Researcher: How does a binder grip a surface where greasy patches sit among charges of both signs? That is the problem at this site on a bacterial DUF1904 domain-containing protein.

The target sequence is: MPFIRFKGFESDFLHGISPVISEEFARLAEVAPEKVKLESLQVEAITNSPLSVEIYMFARDQEKHDAIASMIHHILAERGFPHTHIFFVLLSPSLYYKEGLPLQSISSSSGR

The starting design, a 66-residue minibinder, is: NPTPPDLISAIYEVRFARRLVRKLKAGRVDKRRAFKILRKFRKFFRKLGVDSSDIEALIAELEAAS

Predicted complex (target, then binder):
Amino acid sequence: MPFIRFKGFESDFLHGISPVISEEFARLAEVAPEKVKLESLQVEAITNSPLSVEIYMFARDQEKHDAIASMIHHILAERGFPHTHIFFVLLSPSLYYKEGLPLQSISSSSGR
Amino acid sequence: NPTPPDLISAIYEVRFARRLVRKLKAGRVDKRRAFKILRKFRKFFRKLGVDSSDIEALIAELEAAS
Repeated sequence: MPFIRFKGFESDFLHGISPVISEEFARLAEVAPEKVKLESLQVEAITNSPLSVEIYMFARDQEKHDAIASMIHHILAERGFPHTHIFFVLLSPSLYYKEGLPLQSISSSSGR
Repeated sequence: NPTPPDLISAIYEVRFARRLVRKLKAGRVDKRRAFKILRKFRKFFRKLGVDSSDIEALIAELEAAS
């Protein structure tokens, strides 16, 4: 499921770091590597718009969120981007749809 | 343990570095920030044993022009 959206970065830079980001993210989040989606968002800064990374995923414990954010920070900082803002957008499996169906069915049977 | 960039990843990072130099010469990025990024790339490539010669050439080009 996870989508990692890099805002304000150049495409060549993101292509260069994508293998290490994907591999480390999959390991830390305990998801299949093929489910990790890296995307580039081009943004026009209107006011106070730092480089940022949005991480769309299902919730984990805080230690796991901290480890993921730390990993991304270090990869970016090693390449001269130590001030990137990183934040999570936590989704519910019951509100994530594929082919019109939620990933977690709440009412898949007549009872619970 | 971070995985070092492979040859394809290194090619992309060098392409980004070349574009950064082009933007600096056009006055579209801050000189101090651009040098800091390039020196970080050089340090990282050297640390992992990845060929850094293209990055070093870009730094030398800018140092000679300044």

Modeller: All the structures and outcomes here are computed predictions, untested by experiment. The binder's first helix lays F16 against target E10, D12 and F13, while its R15, R19 and K23 pair with those acids and its E13 pairs with target R79. Its second helix sets I37, K40, F41 and F44 along the target stretch from E78 to F81.

Researcher: What happens with P2A+E13W in the binder?

Modeller: Predicted affinity is lower, so the start remains the running best. Binder P2 sits in a loop with no lasting contact, whereas E13 touches target G16 and forms a salt bridge with R79. The candidate has no reliable bound position. Replacing that acid with a bulky ring is the likelier cause, though the changes are not separated.

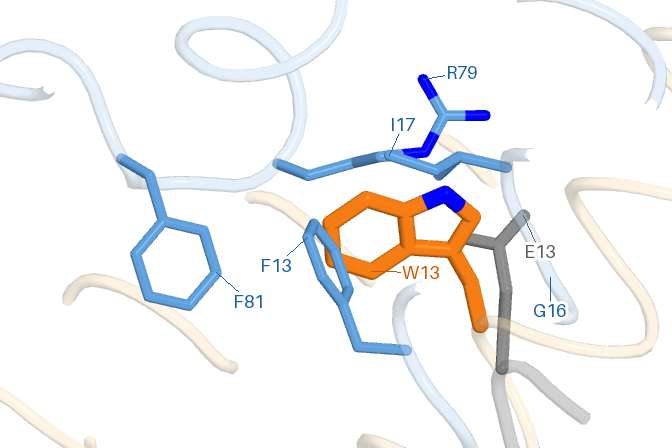
E13W overlaid on the earlier pose, with the old side chain gray, the new one orange, and target F13, G16, I17 and R79 blue. Only one of the repeated predictions is pictured each time, with dashes for its possible hydrogen bonds; the text counts only contacts that most of the models share.

Researcher: And P5T+K40A?

Modeller: This candidate is predicted to bind far better and becomes the running best. In the first helix, T5 meets target P19, where proline made no steady contact. In the second, K40 lay across target E78, R79 and G80, while alanine touches only R79. Removing a positive charge beside that arginine may ease repulsion, but either change could supply the gain.

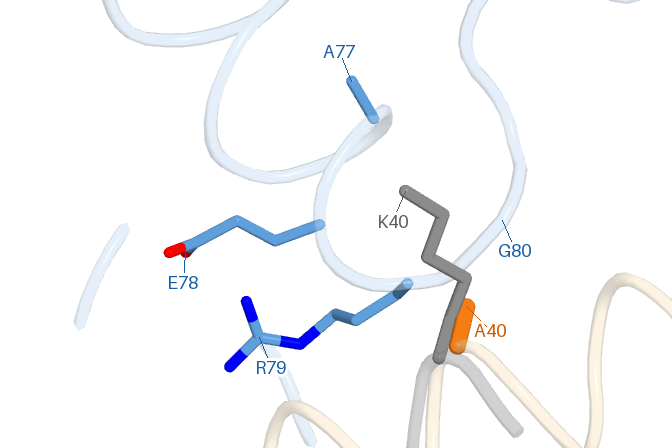
K40A beside target E78, R79 and G80.

Researcher: What does F16M+F44Y do on top of that?

Modeller: It is expected to hurt badly and is dropped. Binder F16 rested against target E10, D12, F13 and F81, and binder F44 against E78 and R79. With both changed, no convincing complex emerges. Flexible methionine may be a poor substitute for a flat ring, although this pair alone cannot assign blame.

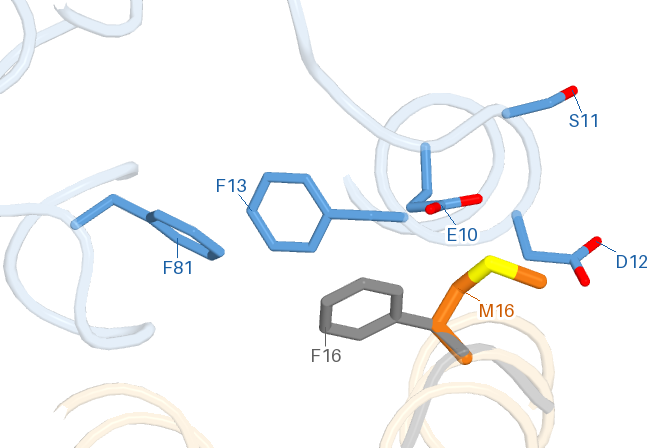
F16M overlaid on the earlier pose, near target E10, D12, F13 and F81.

Researcher: How about L24A+F44Y?

Modeller: Predicted affinity is higher, and both changes carry forward. Y44 keeps the contacts with target E78 and R79 and adds a hydrogen bond to R79, a plausible source of the gain. Position 24, in the first helix, stays off the target, so any effect there would be indirect. Since tyrosine is accepted here, F16M looks responsible for the previous loss.

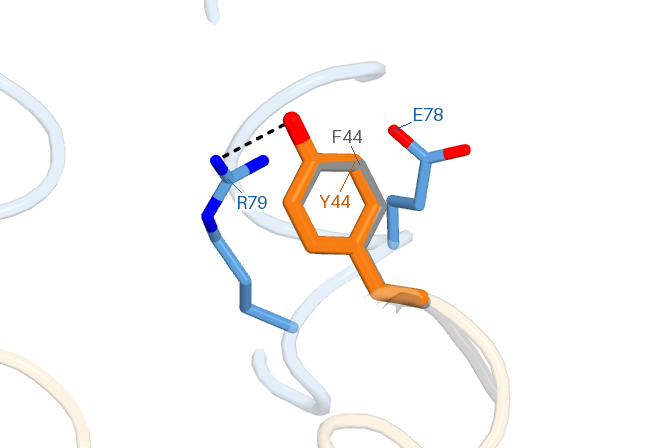
F44Y beside target E78 and R79.

Researcher: What about T5W+R33L?

Modeller: That pair is predicted to be harmful, and the running best stands. W5 touches target P19 just as threonine did, while L33, in the second helix, gives up arginine's faint contact with target F81. The large ring finds no new partner, but these contacts do not clearly explain the loss.

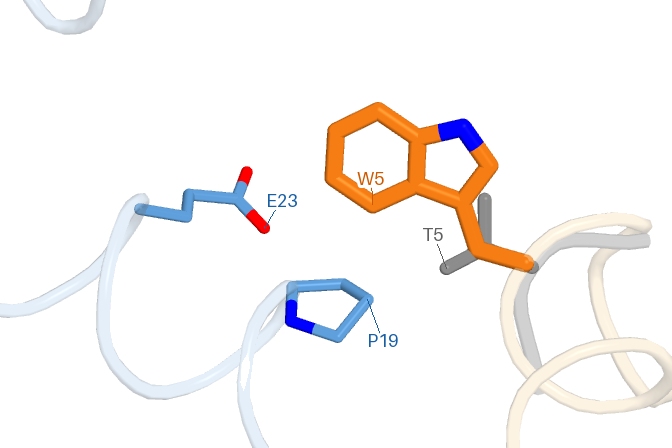
T5W near target P19 and E23.

Researcher: How does I37Q+A40N fare?

Modeller: It is predicted to bind far worse and is set aside. Binder I37 leaned on target F81 and A40 on target R79, but this candidate cannot be placed with confidence. Both changes put polar amides at formerly nonpolar contacts, where they may shed water without gaining hydrogen bonds in return.

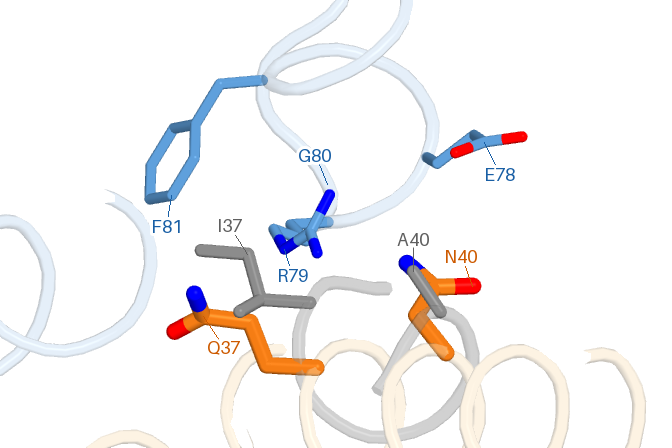
I37Q+A40N with target E78, R79, G80 and F81.

Researcher: And Y12W+K47R?

Modeller: Predicted affinity is about the same, so neither is kept. In the first helix, Y12 touched target H15, and tryptophan spreads to D12 and G16 as well. In the second, R47 preserves lysine's salt bridge to target E78. The wider contact brings no evident net benefit.

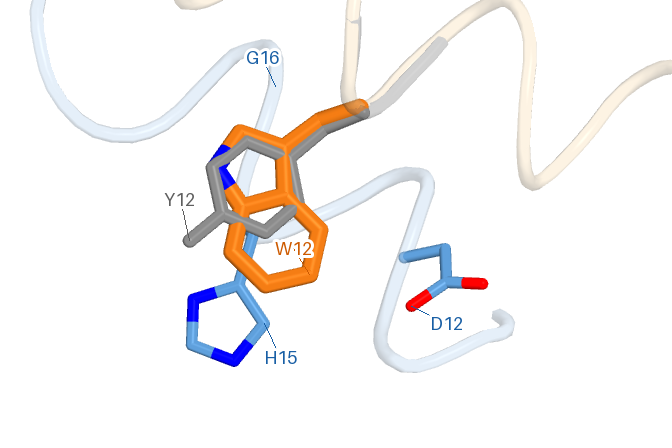
Y12W beside target D12, H15 and G16.

Researcher: What comes of E13R+K47A?

Modeller: Predicted affinity is far lower, and the running best is unchanged. Binder E13 paired with target R79, and binder K47 with target E78. The changes remove both charge matches, and no dependable binding arrangement remains. Arginine at 13 probably also repels target R79, though its share of the damage is unknown.

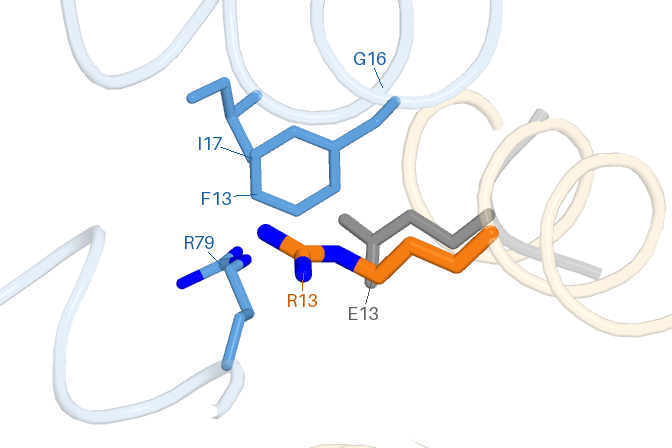
E13R overlaid on the earlier pose, near target F13, G16, I17 and R79.

Researcher: What is the prediction for S9L+R19K?

Modeller: These first-helix changes are expected to hurt greatly and are not adopted. S9 sat against target G16 and hydrogen-bonded to its backbone. Leucine loses that bond and reaches target P19, while binder T5 loses its own contact there. K19 retains the salt bridges to target E10 and D12. Glycine leaves its backbone accessible, so a small hydroxyl probably suits this spot better than a larger hydrocarbon.

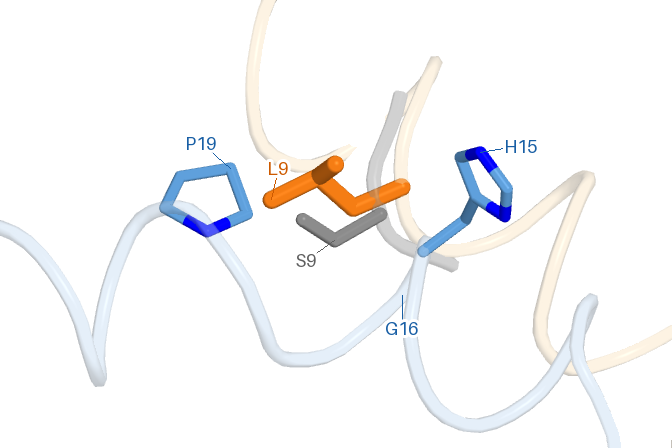
S9L near target H15, G16 and P19.

Researcher: And I37L+A40S?

Modeller: The pair is predicted to be very harmful, so I37 and A40 stay. L37 still meets target F81 and adds G80, and S40 still meets target R79. Across the interface, binder E13 gains a contact with target G16, but binder S9, R15 and F16 lose their packing against target G16, D12 and F81, respectively. Modest changes on the second helix may alter how the first one sits.

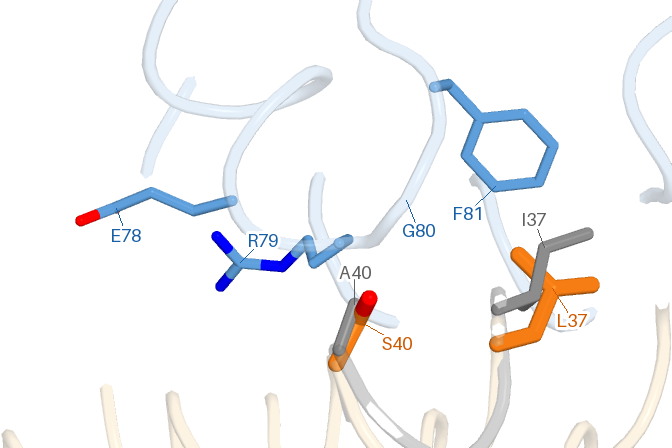
I37L+A40S with target E78, R79, G80 and F81.

Researcher: How does Y12F+R15E compare?

Modeller: It is predicted to bind much worse and is left behind. Binder R15 lay against target D12, whereas glutamate makes no stable contact, plausibly because the acids repel. F12 extends from target H15 to G16 and P19. The first helix seems to shift: its T5 now reaches target V20 and E23, while its S9 loses packing with target G16, and its F16 with target E10 and F81.

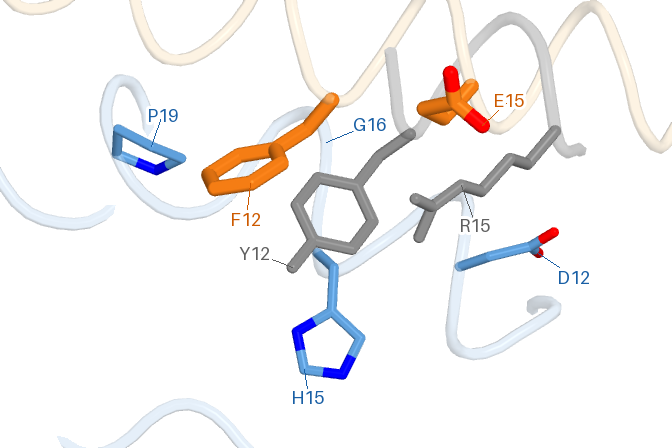
Y12F+R15E near target D12, H15, G16 and P19.

Researcher: What about R19E+K23R?

Modeller: This is predicted to be harmless but no improvement, so the running best holds. Binder E19 forfeits the salt bridges to target E10 and D12, while R23 keeps lysine's bridge to E10. The bridges from position 19 appear dispensable here, perhaps because ion pairs exposed to water often contribute little.

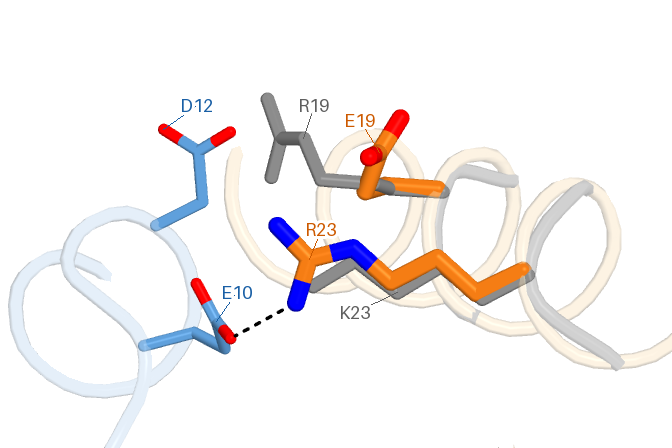
R19E+K23R beside target E10 and D12.

Researcher: And K23N+R33K?

Modeller: Predicted affinity is essentially unchanged, and neither carries forward. Binder N23 only grazes target E10, where lysine formed a salt bridge, and K33 loses arginine's glancing touch on target F81. Both contacts seem peripheral.

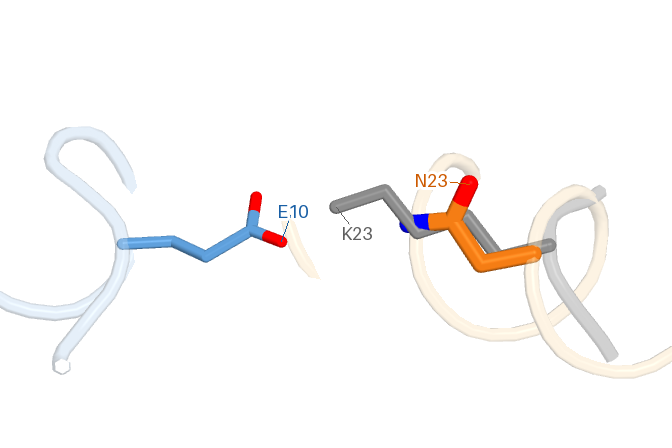
K23N beside target E10.

Researcher: What does F16S+Y44A do?

Modeller: It is expected to hurt severely and is discarded. Binder F16 covered target E10, D12, F13 and F81, while Y44 lay along target E78 and R79 and hydrogen-bonded to the latter. Without the two rings, the binder's placement is uncertain. Lost nonpolar contact is the likely reason, and both candidates that replace F16 fare badly, though neither changes it alone.

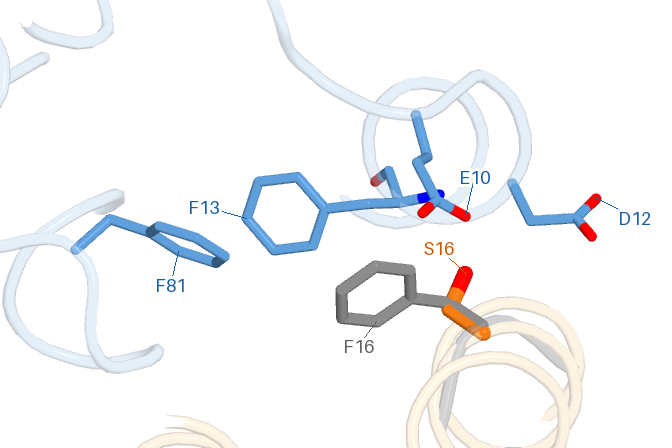
F16S overlaid on the earlier pose, near target E10, D12, F13 and F81.

Researcher: How about R19K+Y44V?

Modeller: This candidate is predicted to bind better and becomes the running best. K19 keeps the bridges to target E10 and D12, and V44 still touches target E78 and R79, without the hydrogen bond. Binder F16 loses target F81, and binder K23 loses its bridge to E10, so the contacts do not explain the gain. They do suggest that position 44 needs neither a ring nor a hydroxyl. With K19 accepted here, S9L is the likelier culprit in that earlier pair.

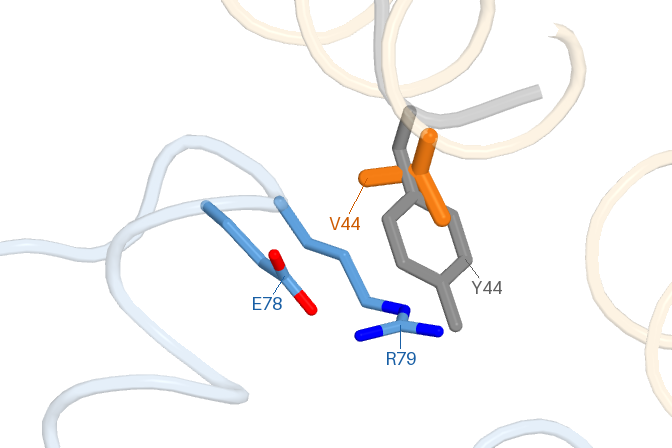
Y44V beside target E78 and R79.

Researcher: And E13L+K19R?

Modeller: Predicted affinity stays about level, and the changes are not kept. Binder L13 trades the salt bridge with target R79 for contact with target F13 and G16. R19 holds the same bridges as lysine, binder K23 regains target E10, and binder Y12 loses a contact with target G16. Nonpolar packing may make up for the missing ion pair.

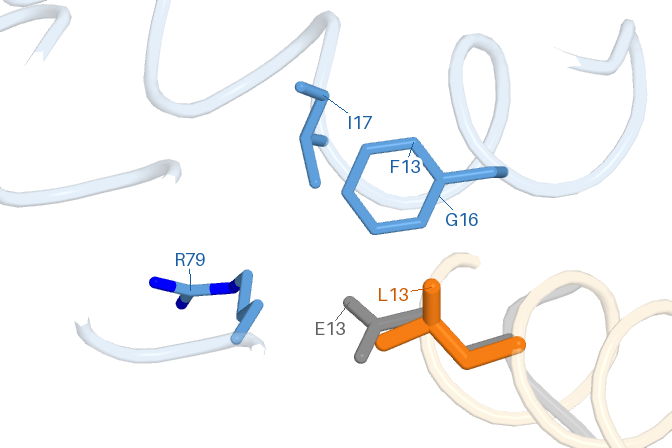
E13L near target F13, G16, I17 and R79.

Researcher: Which design comes out best overall?

Modeller: The one carrying P5T+R19K+L24A+K40A+F44V relative to the start. Its predicted affinity is far higher than the start's, and its interface is modelled with confidence.

Its sequence is: NPTPTDLISAIYEVRFARKLVRKAKAGRVDKRRAFKILRAFRKVFRKLGVDSSDIEALIAELEAAS

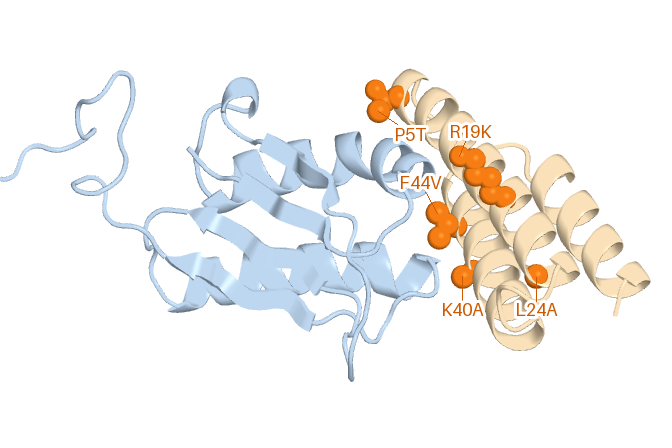
The whole final complex, with the target pale blue, the binder pale orange and the side chains that differ from the start as orange spheres.

Researcher: So what does this target want from a binder?

Modeller: Because the changes come in pairs, preferences at single positions are inferences. On the binder's first helix, the predictions favor phenylalanine at 16 against target F13, a small hydrogen-bonding serine at 9 by target G16, and arginine at 15 beside target D12. Threonine suits position 5, near target P19. Position 13 accepts either glutamate, pairing with target R79, or leucine, resting against target F13.

On the second helix, they favor nonpolar side chains that fit closely: isoleucine at 37 against target F81, with alanine at 40 and valine at 44 by target R79. Binder F41, never varied, touches target F13 and R79, and either lysine or arginine at 47 pairs with target E78. Binder positions 19 and 23 are forgiving, and 12 takes tyrosine or tryptophan.

The predictions argue against losing the ring at 16, adding bulk at 9, putting tryptophan at 13, or making 37 and 40 polar. They also disfavor like charges facing each other at 13 and 15, opposite target R79 and D12.